# Shaping a minibinder's interface with the sulfurtransferase TusA

The starting design was a helical minibinder of 92 residues that lay against the sulfurtransferase TusA, mainly along the binder's helix 5. All structures and binding effects described here were inferred by computation, not observed in experiments.

TusA sequence: MPDIHVDIRDHGCPVGNVVDCRGQTCPIPLVEVRKALRRAKPGEVIEVLGTHPSSKKEIPMAVEALKAELISVEGTDTDWKILIRR

Starting binder sequence: SLGAFLAHMRRVAKAAPDVLKDLMVEFLRPYGDHKKADDLERYFNAGQIDAALEIYLSVARRLSGGPNFTDQDMKHFAADTAIIVALRKANQ

This is the structural model for those sequences.
């Protein structure tokens, strides 16, 4: 297989949008998550990538306020991925 | 609009002044020059809240698309700032 990314897609979650916030600090990652959630269709999954420890904690806590569903938080405090369903 | 942004952020500043100030200074340090962060803190400490807020918004506009930063973007920026302030206040 020339591209291992195909195997990653077997986890069963449709990913319709990627929000790459690596190198950014609050509140910008949350702002970008809100923008992505507004563009997403109902049920669509948003993948959020980041490196800021505070955002790793705060985004999951803010998901309810954004009227969305938290699926997962993975990674380290400085290299993380959060999945959010619209 | 700028007026609506300021009105919203004034309410946040009244509810949690120290948390808001610290968030704004923290935001500016990697994205603004040292003078902007110093000016914001000085304005805020002197009670010139609107001036501090305009510095904060000016940097956010630059980072979020410049001339394409809409009134809706401004409204969401205020709302998301308020969310973070409320979360941080609750954790004190």
């Amino acid at each position: 297989m020339p591209d291992i990314h195909v195997d990653i897609r077997d986890h069963g979650c449709p990913v319709g949008n990627v929000v790459d916030c690596r190198g950014q600090t609050c509140p910008i990652p949350l702002v970008e998550v809100r923008k992505a959630l507004r563009r997403a269709k109902p049920g669509e999954v948003i993948e959020v990538l980041g490196t800021h420890p505070s955002s790793k904690k705060e985004i999951p806590m803010a998901v309810e306020a954004l009227k969305a569903e938290l699926i997962s938080v993975e990674g380290t405090d400085t290299d993380w991925k959060i999945l959010i369903r619209r | 609009s700028l007026g609506a942004f300021l009105a919203h952020m004034r309410r946040v500043a009244k509810a949690a002044p120290d948390v808001l100030k610290d968030l704004m200074v923290e935001f500016l340090r990697p994205y603004g020059d040292h003078k902007k962060a110093d000016d914001l803190e000085r304005y805020f400490n002197a009670g010139q809240i609107d001036a501090a807020l305009e510095i904060y918004l000016s940097v956010a506009r630059r980072l979020s698309g410049g001339p394409n930063f809409t009134d809706q973007d401004m409204k969401h920026f205020a709302a998301d700032t308020a969310i973070i302030v409320a979360l941080r206040k609750a954790n004190q």

Along helix 5, binder H76 rested against target R34 and R38, while binder D80 formed a salt bridge with R34 and packed against target L30 and V31. Binder F77, I83, I84 and L87 covered a largely nonpolar stretch of the target that included P27, L30, M61 and A62, and binder R88 paired with target E58. From helix 2, binder F27 reached target P27 and I28.

## Helix 2 and the target loop around T25

The first mutant carried Y31->N. Put simply, this binder was predicted to stick to the target about as before. The tyrosine had only grazed target G23, Q24 and T25, whereas the asparagine made a hydrogen bond to T25. That exchange brought no clear advantage, and the starting design remained the current lead.

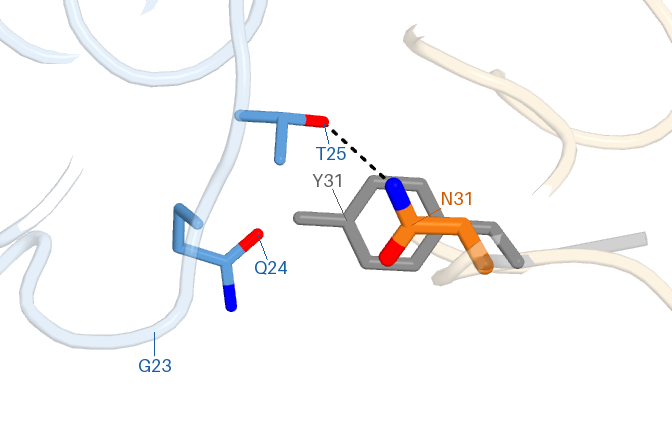
Binder Y31->N beside target G23, Q24 and T25, with the old side chain in gray, the new one in orange and target residues in blue. Throughout, dashed lines are the polar contacts of just the one model drawn; the text follows the consensus of the predictions, so the two can differ.

Consider L23->Y, also in helix 2. Relative to the current lead, predicted affinity fell sharply. The leucine had lightly brushed target P27, but with tyrosine the binder could not be placed reliably. The ring may have been too bulky, though there were no dependable new contacts to support that reading.

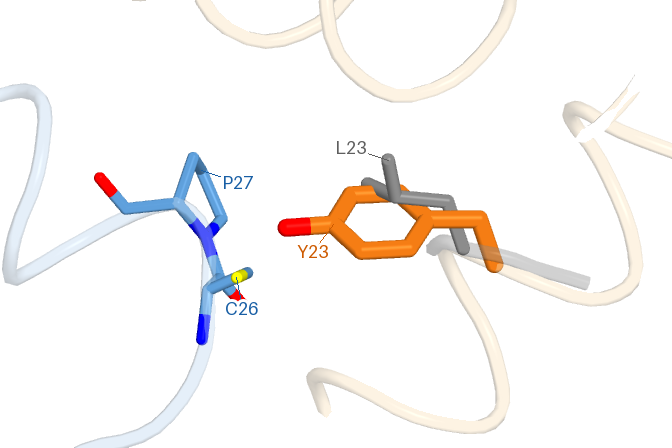
Binder L23->Y beside target C26 and P27.

After Y31->Q, the modelled binder held on about as tightly as the current lead. Like asparagine, glutamine replaced the tyrosine's glancing contacts with a hydrogen bond to target T25. Amides of either length could reach the loop, but this edit was not carried forward.

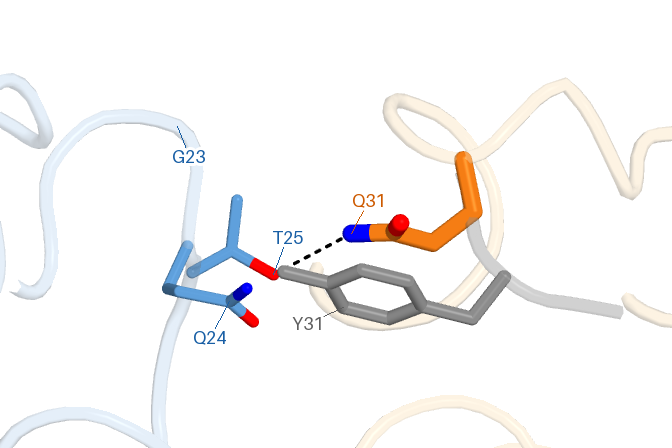
Binder Y31->Q beside target G23, Q24 and T25.

## Helix 5 across the target's helices

The edit I83->L made the binder stick less tightly in the prediction, and was dropped. Both side chains packed against target L30, and the mutant even added contacts from binder E26 to target H52 and from binder H76 to target R38. The contacts did not explain the decline, though the two isomers branch differently and may have fitted the site differently.

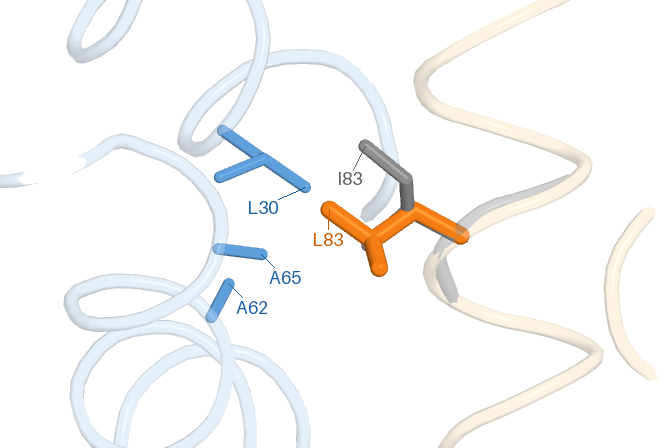
Binder I83->L near target L30, A62 and A65, with the old binder laid onto the new pose.

Next came H76->D, which greatly raised the computed affinity. Histidine had lain against target R34 and R38 without a salt bridge. Aspartate kept the R34 contact and formed a salt bridge with R38, which also gained a contact from binder Q72. A negative charge probably suited this arginine-rich patch much better than a mostly neutral ring. This mutant became the current lead.

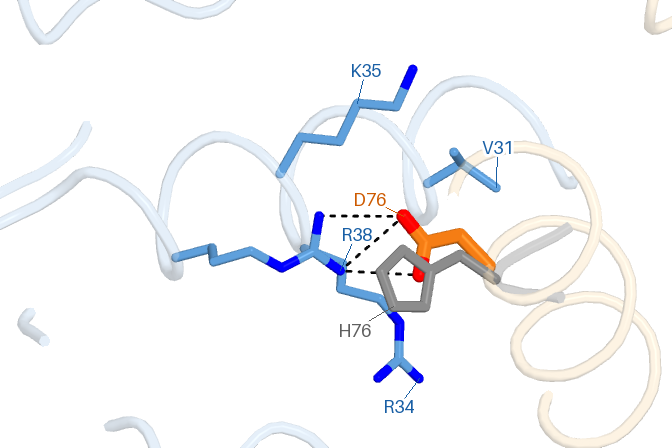
Binder H76->D near target V31, R34, K35 and R38, with the old binder laid onto the new pose.

After T81->I, the binder was predicted to hold on far more loosely than the current lead. Threonine had scarcely reached target P27, and isoleucine packed against it. Binder L23 gained a contact with target C26, and binder S64 a hydrogen bond to target K35, but binder I83 moved from target L30 to A62. The extra bulk may have nudged helix 5 out of position, and T81 was kept.

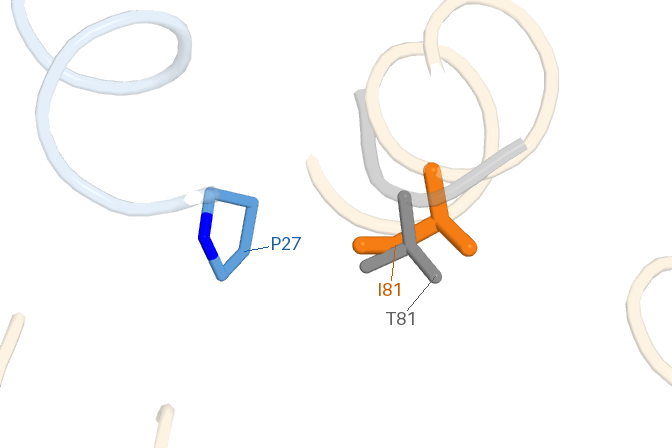
Binder T81->I beside target P27.

Put simply, L87->K made the modelled binder stick much less tightly. Leucine had covered target M61 and A62, while lysine touched only M61. Despite some new contacts elsewhere, binder Q72 lost target R38 and binder I83 lost target L30. A charged tip was probably a poor match for this nonpolar spot, and the edit was discarded.

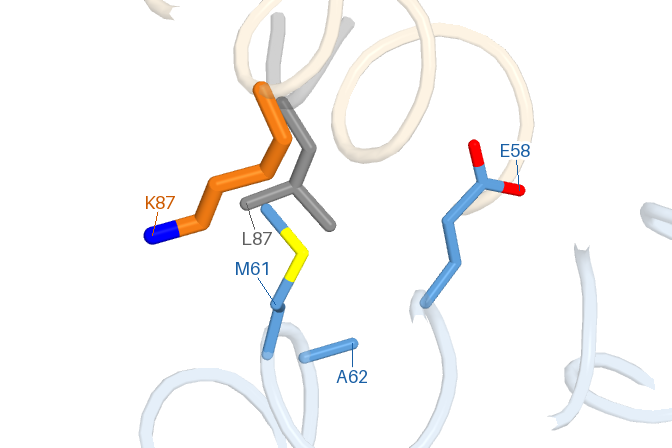
Binder L87->K near target E58, M61 and A62.

## Helix 4 and the patch at target M61 and A62

Consider R62->Q, in the binder's helix 4. Predicted affinity was neither raised nor lowered appreciably, so the current lead stood. Neither side chain made a lasting contact with the target, which probably explains why removing the charge mattered little.

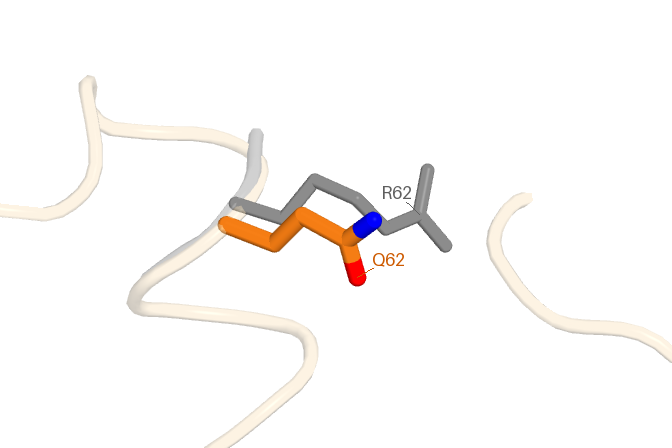
Binder R62->Q, with no target residue close enough to be drawn.

After L87->A, the binder's computed hold was far looser than the current lead's. Alanine still touched target M61 but no longer reached A62, which binder I83 picked up. Being nonpolar was apparently not enough, since a lone methyl group fills little of the space a leucine occupies. Leucine stayed.

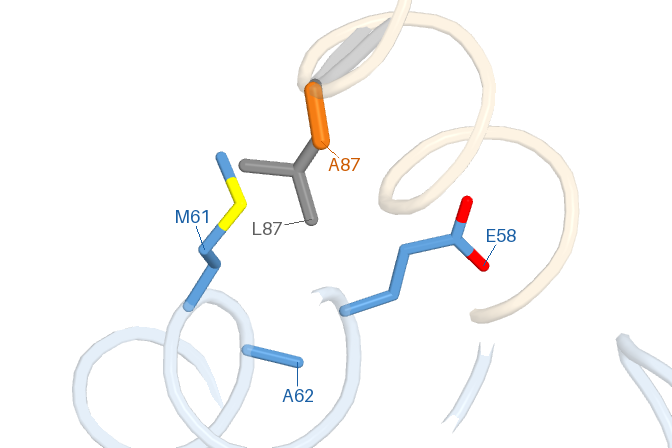
Binder L87->A near target E58, M61 and A62.

With L87->I, the binder was expected to stick about as well as before. Isoleucine preserved the packing against both target M61 and A62, and binder I83 also reached A62. The site seemed to accept either branching pattern at this size, and the current lead was unchanged.

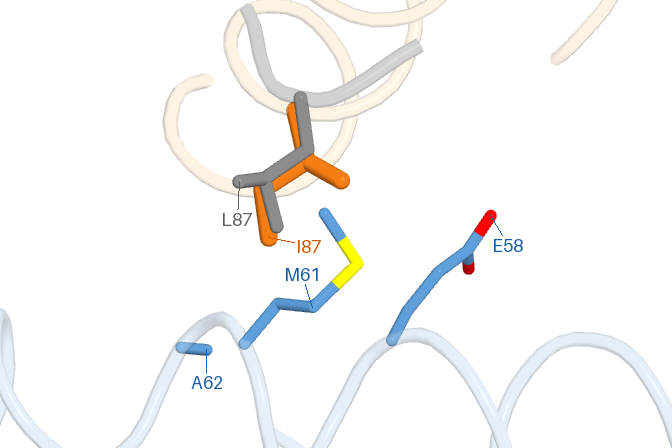
Binder L87->I near target E58, M61 and A62.

## Around the rim of the interface

The next mutant carried P30->E, in helix 2, and its predicted affinity rose above the current lead's. Both proline and glutamate lay against target T25, and binder E26 lost a hydrogen bond to target H52, so the contacts offered no clear reason. Proline restricts the backbone and cannot donate a helical hydrogen bond, and replacing it may have let helix 2 settle better. The current lead now carried H76->D and P30->E.

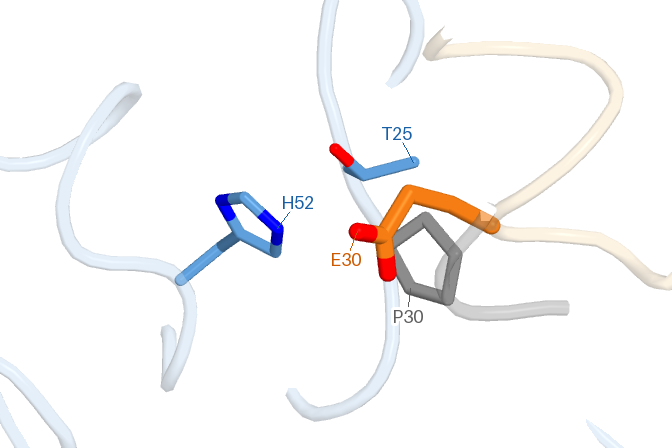
Binder P30->E near target T25 and H52.

After S64->M, in helix 4, the modelled binder held on about as tightly as the current lead. Serine had just skimmed target I28. Methionine packed against target I28 and V31, and binder L63 also met I28. The added nonpolar contact brought no evident benefit, and the edit was left behind.

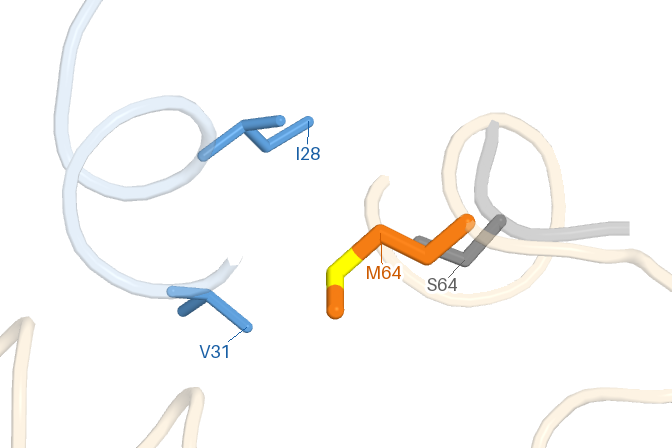
Binder S64->M beside target I28 and V31.

Back on helix 5, L87->F was predicted to make the binder stick far less tightly, and was not kept. The ring retained target M61 but gave up A62 and lay against target K57 and E58 instead, perhaps because it was too large for the leucine's place. Lysine, alanine and phenylalanine had all lost this position's contact with A62, whereas the tolerated isoleucine had preserved it.

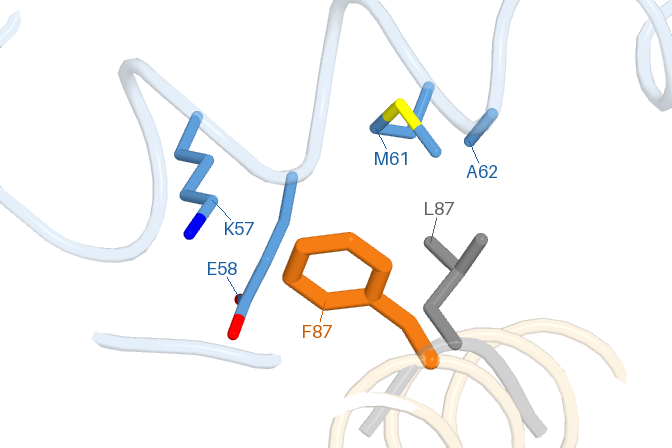
Binder L87->F near target K57, E58, M61 and A62.

Consider E30->H. Computed affinity stayed about level with that of the current lead, which kept its glutamate. Histidine maintained the packing against target T25 and added a hydrogen bond to the backbone of target G23, while binder L87 gained a contact with target E58. The tie suggested that the earlier gain at binder position 30 owed more to losing proline than to acquiring a negative charge.

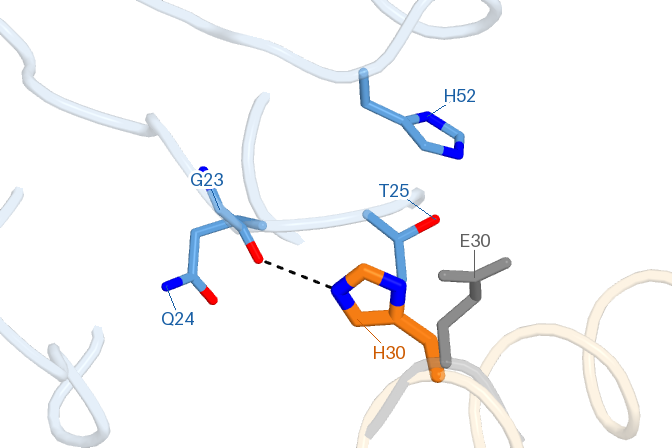
Binder E30->H near target G23, Q24, T25 and H52.

After F27->L, the predicted hold was about the same as the current lead's. Phenylalanine had spanned target P27 and I28, while leucine reached only P27, and binder L87 shifted from target A62 to E58. The aromatic ring seemed dispensable, and losing the A62 contact was evidently not always costly. F27 was retained.

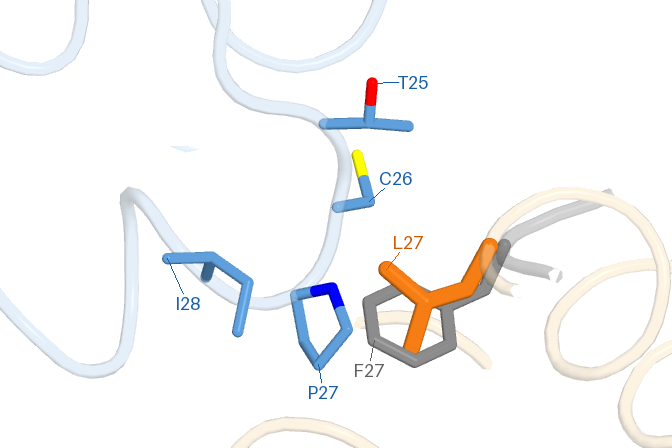
Binder F27->L near target T25, C26, P27 and I28.

## The basic patch at target R34 and R38

Put simply, D80->E made the binder stick much less tightly in the model. Glutamate kept the aspartate's salt bridge with target R34 and its packing against L30, V31 and R34, but binder I83 came away from target L30. The extra methylene may have pushed helix 5 outward even though the charge was conserved. The edit was rejected.

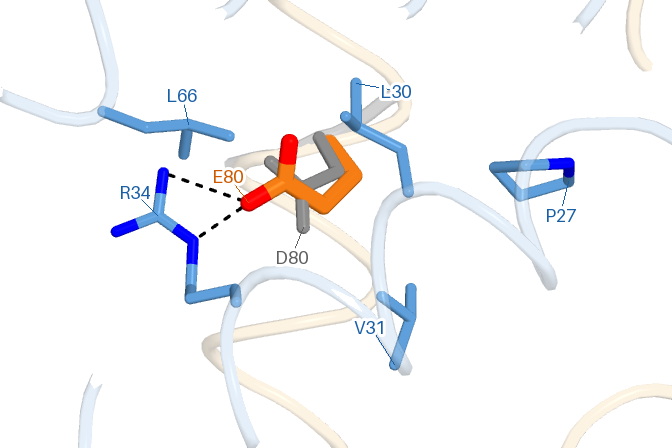
Binder D80->E near target P27, L30, V31, R34 and L66.

Next, D76->E lowered the predicted affinity relative to the current lead. Either acid lay against target R34 and formed a salt bridge with R38. With glutamate, however, binder Q72 lost target R38, and binder L87 traded target A62 for E58. The shorter aspartate, which was kept, probably made the same charge pair with the helix better seated.

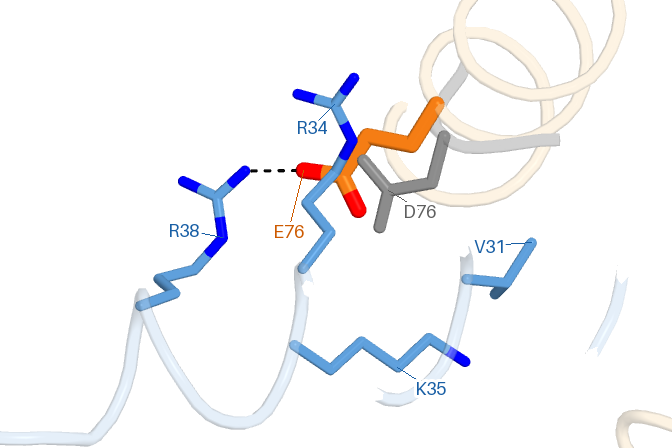
Binder D76->E near target V31, R34, K35 and R38.

## The target loop at Q24 and T25

After Y31->N, now made alongside D76 and E30, the binder was predicted to hold on more tightly than the current lead, and the edit was kept. In this background the tyrosine had packed against target Q24, T25 and I28, with hydrogen bonds to Q24 and the T25 backbone. Asparagine simply hydrogen-bonded to T25, while binder E30 gained a hydrogen bond to target H52 and binder L63 met target I28. The smaller residue may have let these other side chains approach the target. The same edit had been neutral in the starting design, so its value appeared to depend on the surrounding sequence.

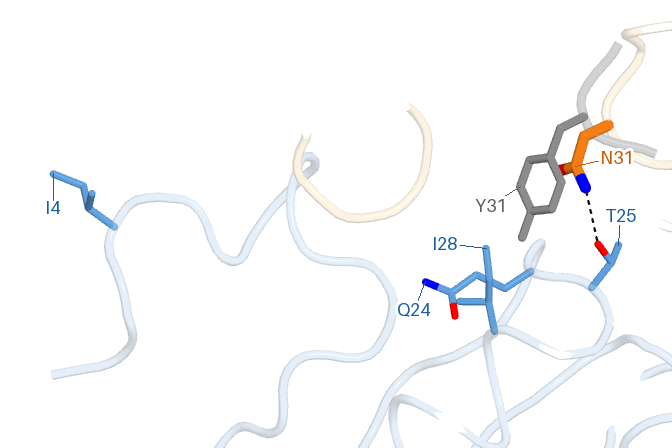
Binder Y31->N near target I4, Q24, T25 and I28.

## The interface as a whole

The best design combined H76->D, P30->E and Y31->N. It was predicted to bind far better than the starting design, and its interface was modelled with confidence.

Final binder sequence: SLGAFLAHMRRVAKAAPDVLKDLMVEFLRENGDHKKADDLERYFNAGQIDAALEIYLSVARRLSGGPNFTDQDMKDFAADTAIIVALRKANQ

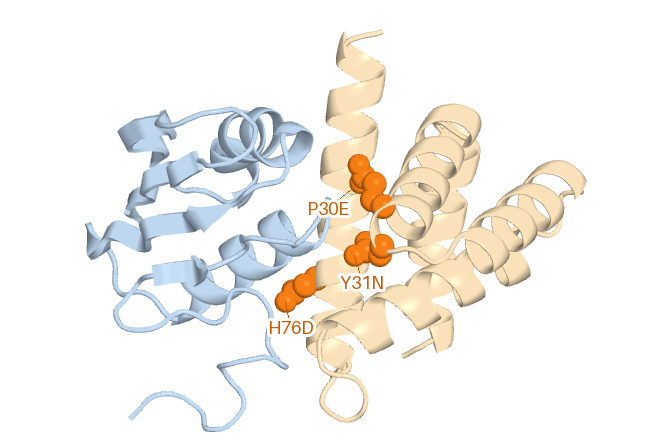
The whole final complex, with TusA in pale blue, the binder in pale orange and the side chains that differ from the start as orange spheres.

The predictions favored a binder whose helix 5 carried the interface. Short acidic side chains at binder positions 76 and 80 paired with target R38 and R34, with aspartate preferred to glutamate at both. Binder F77, I83 and I84 covered the nonpolar surface around target P27 and L30, and position 87 needed a medium-sized aliphatic residue, leucine or isoleucine, against target M61 and A62. Salt bridges from binder D73 to target K35 and from binder R88 to target E58 flanked this core, though neither was tested by an edit. On helix 2, the predictions favored glutamate or histidine over proline at position 30 and, with D76 and E30 present, asparagine at 31, while either phenylalanine or leucine served at 27.

They argued against tyrosine at binder position 23, isoleucine at 81, leucine at 83, and a charged, tiny or aromatic residue at 87. On this surface, the modelled binders gained more from matching charge and side-chain size than from simply adding contact.